How can a small protein grip a surface that is both oily and charged? This site, on a chromo domain-containing protein from Glossina, sets a glutamate-rich helix bearing exposed phenylalanines beside strands lined with leucines. A partner has to cover the nonpolar groups while leaving charges and backbone polar groups with water or a suitable mate. All structures and binding outcomes here are computed, and none is measured.

Target sequence: MENLDENPQEYIVERVEGKRIVDGRVQYLLKWSGYDSSANTWEPVENLNCPDLVARFEETAFENEFLDEIEAESRQGLEPLKILGLTLIQKRLIFLMQWKDEEGLSFLTAAEAYSKYPQLVIKFYEERVMWDSDEEDDDAQSDNRFEI

Starting binder, a 66-residue minibinder: SKKFMERFDKSLMAPKQRSAVEFMKKIMEEIMASEDDDEDEETLEKIFKAYLKLFRKLMAKLAKRQ

Predicted starting complex, target first:
Amino acid sequence: MENLDENPQEYIVERVEGKRIVDGRVQYLLKWSGYDSSANTWEPVENLNCPDLVARFEETAFENEFLDEIEAESRQGLEPLKILGLTLIQKRLIFLMQWKDEEGLSFLTAAEAYSKYPQLVIKFYEERVMWDSDEEDDDAQSDNRFEI
Amino acid sequence: SKKFMERFDKSLMAPKQRSAVEFMKKIMEEIMASEDDDEDEETLEKIFKAYLKLFRKLMAKLAKRQ
Repeated sequence: MENLDENPQEYIVERVEGKRIVDGRVQYLLKWSGYDSSANTWEPVENLNCPDLVARFEETAFENEFLDEIEAESRQGLEPLKILGLTLIQKRLIFLMQWKDEEGLSFLTAAEAYSKYPQLVIKFYEERVMWDSDEEDDDAQSDNRFEI
Repeated sequence: SKKFMERFDKSLMAPKQRSAVEFMKKIMEEIMASEDDDEDEETLEKIFKAYLKLFRKLMAKLAKRQ
């Protein structure tokens, strides 16, 4: 049987840009390095050798759905208690809000938090600003290891 | 803490939700790292249970979106 070694196969995947199901099989839309998006191809998952790129695509797709749900959620009738924390998702600030009366938690976009709950955002940041390093270094409070 | 995150994983063991579980775990780790040394264990447990409830609600809504 002959071999064809002189065929230059220099197609490098730059990123994954889409996903679909055809006849019950998963395919991914590949962007090829050195080619514009008009050259993108749908490839069956079994032909891929780019697991990190696929994983990044799936994470991004989930993050987009997550962000869409946060923006769509209604919060009428809830009384705010405290912002518990802050994280970054796709370069956007997302707050975790705790509601009064055991109404649970919600994620808020920064736009919603700044608009509806500015005093809690300010309080959250104030509690985490290091105003005086001398006070932190004293450790009289944090060195109570024989309490109880 | 590490013990708290380990319970989080076991509480959310659905295989098809693995990437969502890792996402929510990462968010809780970031929040806990910024907070925590002074919080008592009872308060953290209440927050953990509320976070699991939030996660389940979000997963149900996302499943409906297809």

The binder meets the site mainly through its second and third helices. Each mutant is built on the baseline, the best design so far, and compared with it.

What follows from changing binder leucine 54 to methionine, in the third helix?

Prediction: The mutant comes out behind. Leu54 rests against the target's Leu105, Ser106 and Phe107, whereas methionine keeps Phe107 and turns toward Phe66 and Glu69. The binder moves, and its Met24 and Ile27 leave Phe107. A branched side chain may hold this spot better than a flexible one.

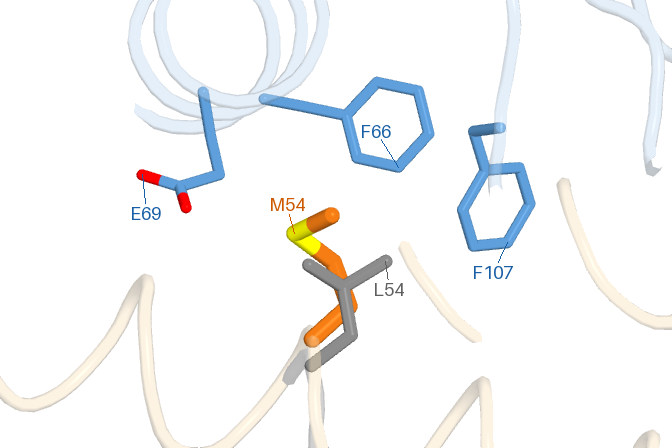
Leucine 54 to methionine, old binder overlaid on the new pose, with the old side chain gray, the new one orange and target Phe66, Glu69 and Phe107 blue. Dashes in these pictures mark polar contacts in a single prediction; the discussion ignores those that don't recur across predictions.

How does the binder fare with tyrosine 51 to lysine, in the third helix?

Prediction: It is a far poorer predicted binder. The tyrosine ring lies against target Leu96, Leu105 and Phe107, and with lysine the binder cannot be placed reliably. Putting a charge among these oily side chains is a likely cause.

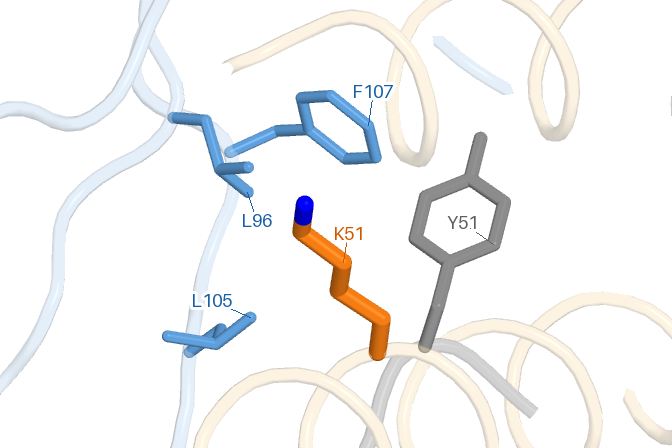
Tyrosine 51 to lysine, with target Leu96, Leu105 and Phe107.

What is the effect of alanine 50 to glycine, in the same helix?

Prediction: The two designs are about level. Alanine's methyl group meets target Leu105, which glycine only grazes, and binder Lys46 gains a salt bridge to target Glu102. The methyl contact seems dispensable, or is offset by the new bridge.

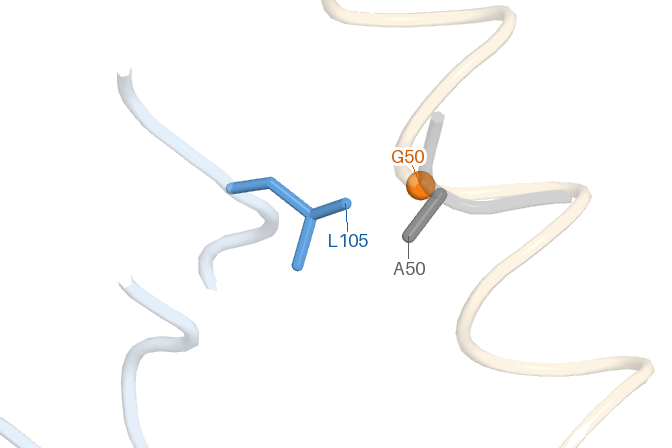
Alanine 50 to glycine, with target Leu105.

What happens with isoleucine 31 to aspartate, in the second helix, plus arginine 65 to histidine, in the third?

Prediction: Little changes overall. Aspartate keeps isoleucine's contacts with target Gly85 and Leu96 and adds a hydrogen bond to the Leu86 backbone, which may offset the cost of sheltering a charge. Histidine gives up arginine's salt bridge to target Glu69, and the binder settles a little differently. The separate effects are unknown.

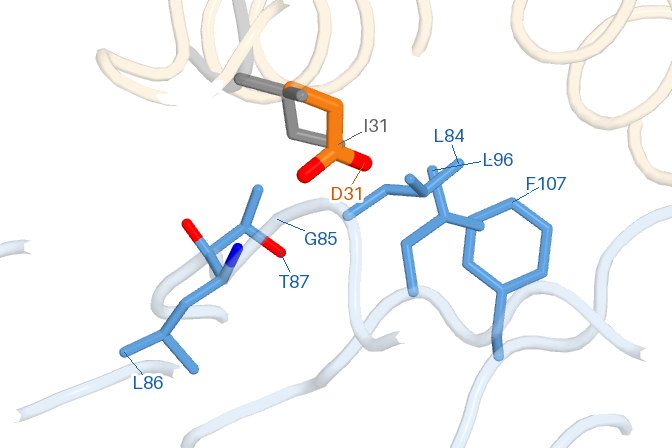
Isoleucine 31 to aspartate, with target Leu84 to Thr87, Leu96 and Phe107.

How does isoleucine 27 to valine, in the second helix, compare?

Prediction: It runs about even with the baseline. Valine is a carbon smaller but still reaches target Thr87 and Phe107, although binder Met59 loses touch with target Phe62. The shared branching near the backbone probably preserves the local fit.

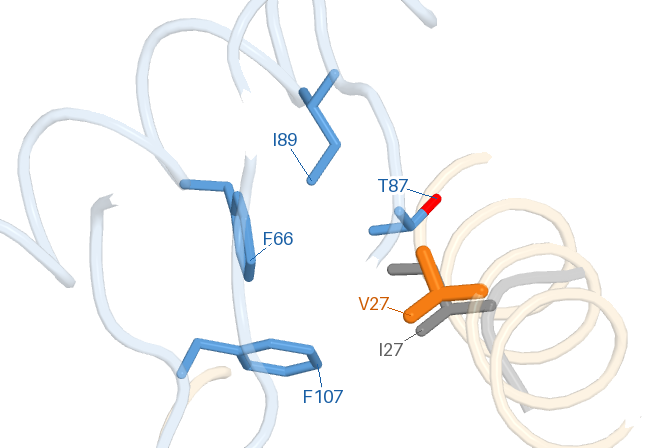
Isoleucine 27 to valine, with target Phe66, Thr87, Ile89 and Phe107.

What comes of alanine 20 to isoleucine, in the second helix?

Prediction: This is a poorer predicted binder. Alanine sits against target Phe62, and isoleucine reaches Phe66 as well, but the binder adopts a different placement. The added bulk may not fit the original arrangement.

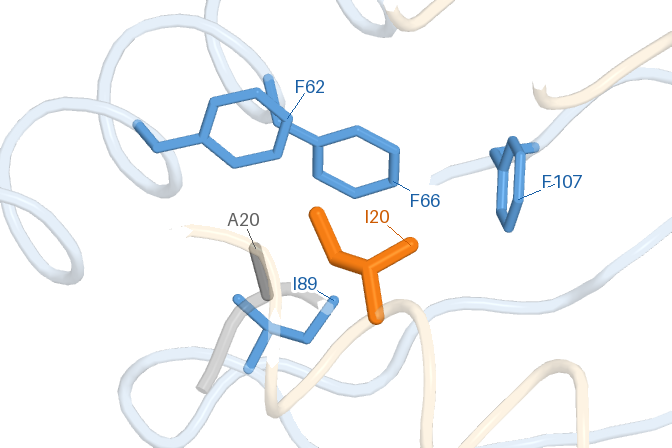
Alanine 20 to isoleucine, old binder overlaid on the new pose, with target Phe62, Phe66, Ile89 and Phe107.

And isoleucine 27 to methionine?

Prediction: The mutant falls far behind. Methionine retains target Thr87 and Phe107 and adds Phe66, yet the binder shifts, pulling its Tyr51 off target Leu96 and Leu105. Since valine is tolerated here, the position appears to prefer a compact, branched shape to a long chain.

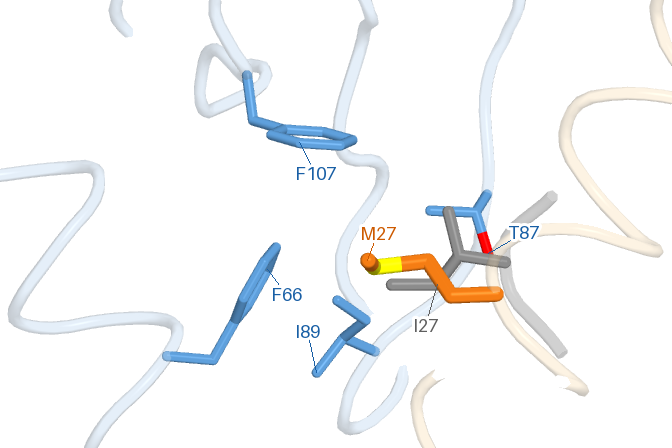
Isoleucine 27 to methionine, with target Phe66, Thr87, Ile89 and Phe107.

What if lysine 26 to asparagine, in the second helix, accompanies arginine 65 to asparagine?

Prediction: The pair trails by a wide margin, with no dependable placement. In the baseline, binder Lys26 and Arg65 form salt bridges to target Glu59 and Glu69, respectively. Short, neutral asparagines cannot supply that attraction to the acidic helix, though neither replacement can be blamed alone.

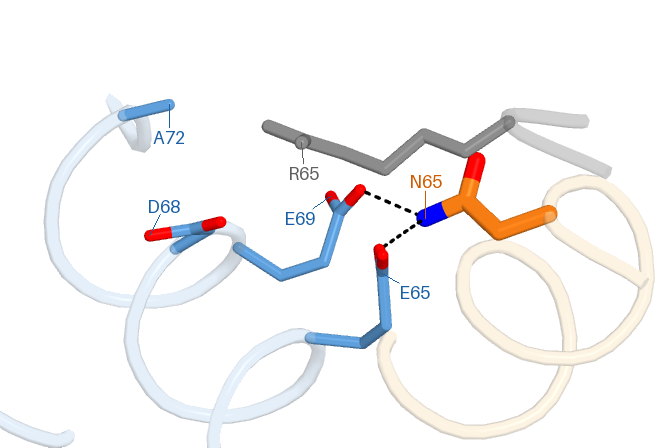
Arginine 65 to asparagine, with target Glu65, Asp68, Glu69 and Ala72.

How do glutamate 39 to leucine, in the loop between those helices, and arginine 65 to phenylalanine perform together?

Prediction: They make a much poorer predicted binder, whose position is uncertain. Glu39 only brushes target Lys82, while Arg65 pairs with target Glu69. Oily groups may suit these charged surroundings badly. The lost bridge is an incomplete explanation, since the mutant carrying His65 also lacks it and holds level.

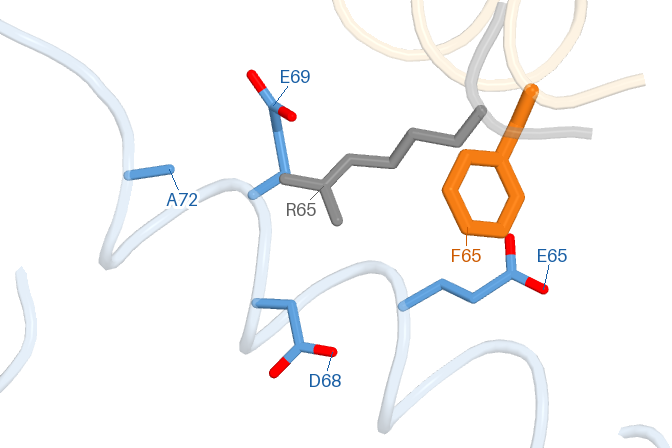
Arginine 65 to phenylalanine, overlaid on the baseline pose, with target Glu65, Asp68, Glu69 and Ala72.

What about leucine 54 to tyrosine with methionine 59 to arginine, both in the third helix?

Prediction: This mutant lands well behind, and no trustworthy complex emerges. Leu54 normally fits against target Leu105 to Phe107, and Met59 against target Phe62. Tyrosine could crowd the first spot, and arginine brings charge to the second; either or both may be responsible.

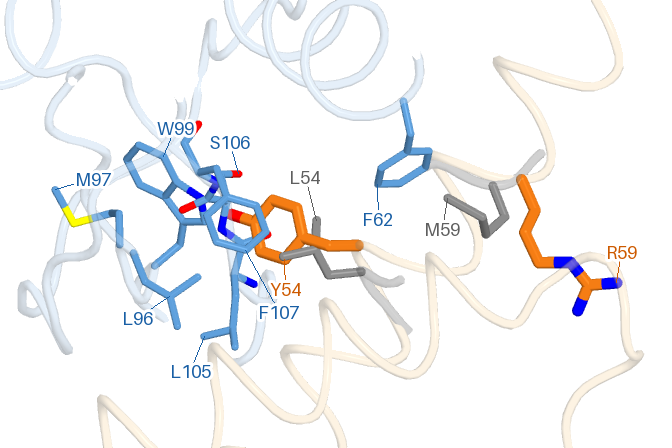
Leucine 54 to tyrosine and methionine 59 to arginine, overlaid on the baseline pose, with target Phe62, Leu96, Met97, Trp99 and Leu105 to Phe107.

What results from phenylalanine 23 to methionine, in the second helix, with lysine 61 to asparagine, in the third?

Prediction: Computed binding is much poorer. Phe23 spans target Phe62, Glu63, Phe66 and Ile89, whereas methionine keeps only Phe62 of these and drifts toward Glu58 and Glu59. Asparagine forfeits lysine's salt bridges to target Glu69 and Glu73. Weaker packing and lost charge pairing could both contribute as the binder shifts.

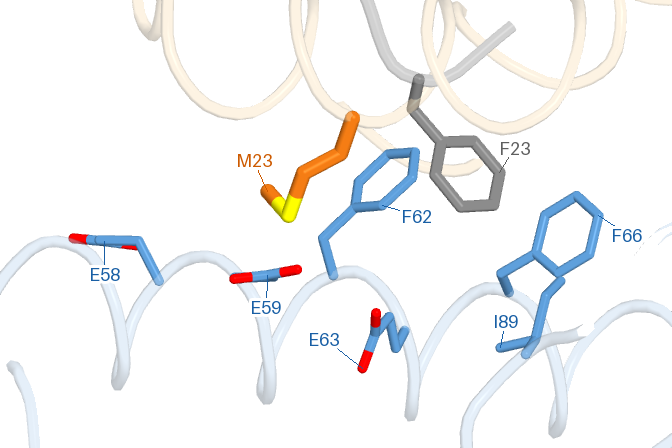
Phenylalanine 23 to methionine, with target Glu58, Glu59, Phe62, Glu63, Phe66 and Ile89.

Where does glutamate 35 to threonine, in the loop after the second helix, leave the design?

Prediction: It stays roughly where it was. A salt bridge to target Arg128 gives way to a hydrogen bond with the target's Leu84 backbone, and the binder repositions. One polar contact may be standing in for another.

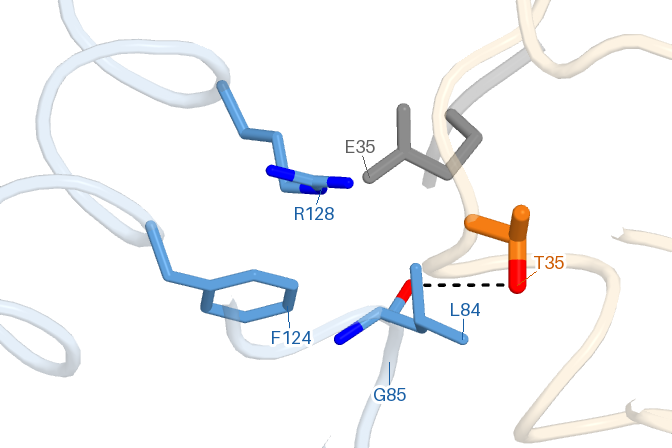
Glutamate 35 to threonine, with target Leu84, Gly85, Phe124 and Arg128.

How does the third helix take alanine 50 to leucine along with leucine 62 to lysine?

Prediction: The mutant comes out far behind and has no reliable placement. Ala50 lies close to target Leu105, where leucine may be too large. Binder Leu62 covers target Phe62 and Glu65, so lysine, though complementary to the glutamate, could spoil the nonpolar contact. The two effects cannot be separated.

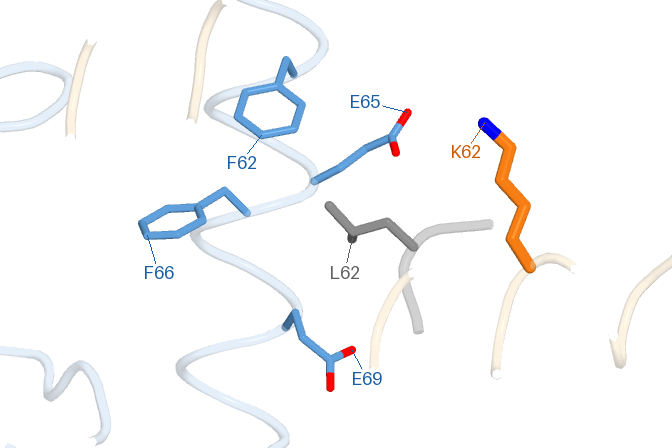
Leucine 62 to lysine, overlaid on the baseline pose, with target Phe62, Glu65, Phe66 and Glu69.

What does glutamate 35 to isoleucine do?

Prediction: It makes no clear difference. Isoleucine merely skims target Leu84 and Arg128, and the binder shifts. With neither glutamate's salt bridge nor threonine's hydrogen bond, this mutant suggests that position 35 needs no polar partner after all.

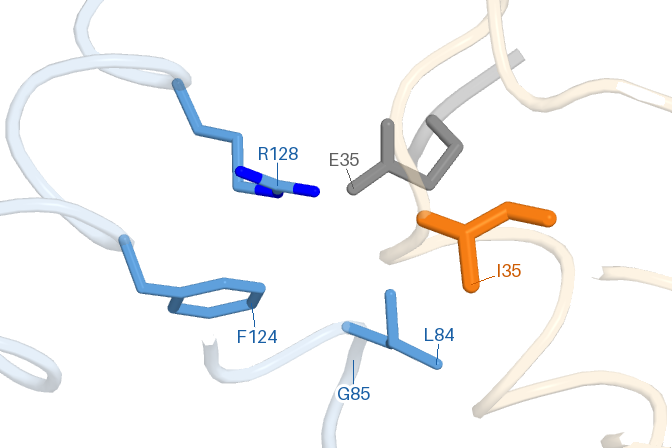
Glutamate 35 to isoleucine, with target Leu84, Gly85, Phe124 and Arg128.

What follows from phenylalanine 23 to aspartate plus glutamate 30 to leucine, both in the second helix?

Prediction: The design drops far behind, and its placement is unresolved. Aspartate removes the ring that covers target Phe62, Phe66 and Ile89 and brings negative charge near target Glu63. Leucine cannot make Glu30's hydrogen bond to target Thr87. Both are plausible costs.

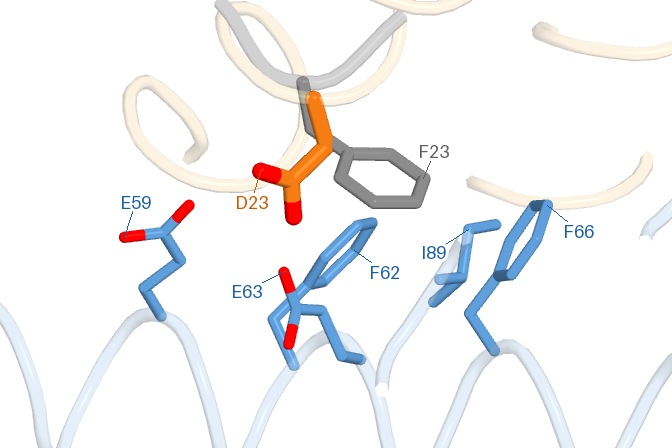
Phenylalanine 23 to aspartate, overlaid on the baseline pose, with target Glu59, Phe62, Glu63, Phe66 and Ile89.

How does the binder fare with tyrosine 51 to phenylalanine?

Prediction: It comes out ahead and becomes the baseline. The ring keeps target Phe107 but leaves Leu96 and Leu105. As the binder shifts, its Met24 meets target Phe62, Ile27 reaches target Ile89, and Lys26 hydrogen-bonds to the target's Leu88 backbone. Shedding the hydroxyl may allow better seating, and a preference for a nonpolar ring would also fit the lysine result.

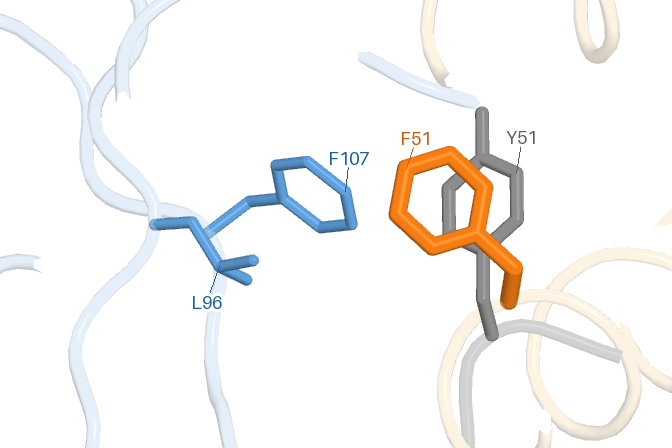
Tyrosine 51 to phenylalanine, old binder overlaid on the new pose, with target Leu96 and Phe107.

With Phe51 in place, what is the effect of leucine 58 to tryptophan, in the third helix?

Prediction: The mutant is a far poorer predicted binder. Leucine nestles among target Phe62, Glu65, Phe66 and Glu69. Tryptophan trades the first two for Ile70 and Phe107, while binder Met24 leaves target Phe62 and Phe66. The large ring probably levers the binder out of position.

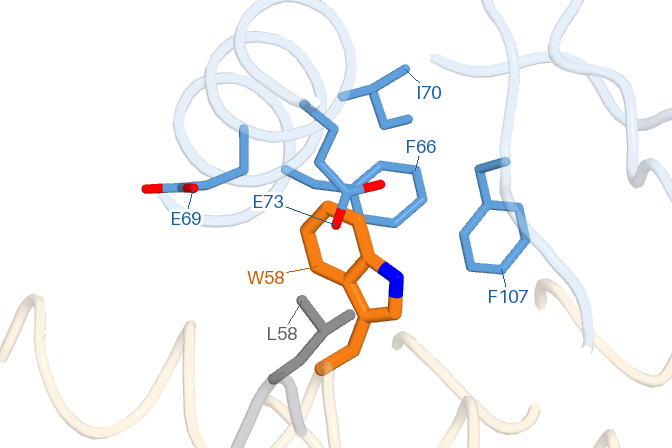
Leucine 58 to tryptophan, old binder overlaid on the new pose, with target Phe66, Glu69, Ile70, Glu73 and Phe107.

What happens with glutamate 30 to glutamine and serine 34 to threonine, both in the second helix?

Prediction: The pair moves ahead and is carried forward. Position 30 still hydrogen-bonds to target Thr87 and the Leu88 backbone. Position 34 still bonds to the target's Leu86 backbone and, through its own backbone, to Arg128. Binder Lys26 loses its bond to target Leu88, so the contacts do not explain the gain. Removing a charge or adding a methyl group might help, but neither is tested alone.

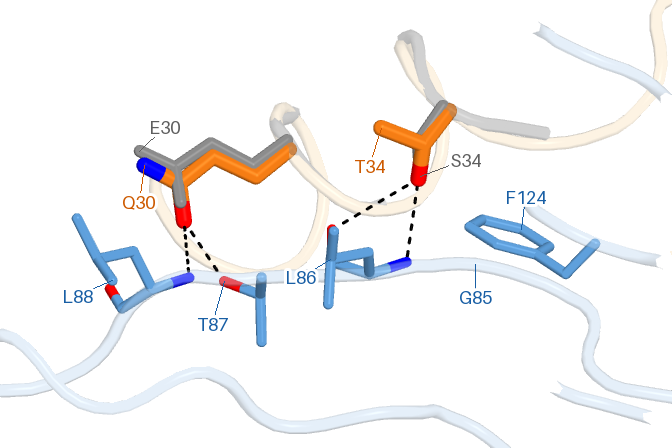
Glutamate 30 to glutamine and serine 34 to threonine, with target Gly85 to Leu88 and Phe124.

The best design overall carries tyrosine 51 to phenylalanine, glutamate 30 to glutamine and serine 34 to threonine. It is a better predicted binder than the start, with a confidently modelled interface.

Final binder: SKKFMERFDKSLMAPKQRSAVEFMKKIMEQIMATEDDDEDEETLEKIFKAFLKLFRKLMAKLAKRQ

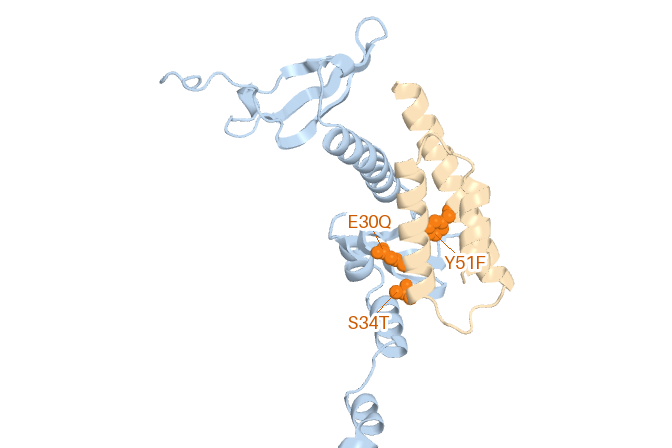
The final complex, target pale blue and binder pale orange, with side chains that differ from the start as orange spheres.

The predictions favor a closely fitted nonpolar core over the target's Phe62, Phe66, Ile89 and Phe107. On the binder, that means phenylalanine at 51, small alanine at 20, isoleucine or valine at 27, and leucines at 54 and 58. Phe23, Met59 and Leu62 also look worth keeping, though that evidence comes only from paired replacements.

Along the target strand from Leu86 to Leu88, the predictions favor neutral hydrogen-bonding side chains, Gln30 and Thr34 together. Binder Lys57, Lys61 and Arg65 complement target Glu65 and Glu69, although no single salt bridge is shown to be essential. Position 35 is permissive, and 50 tolerates glycine. The changes to avoid are a positive charge at 51, flexible methionine at 27 or 54, and extra bulk at 20 or 58, where reaching new target residues comes with poorer predicted binding.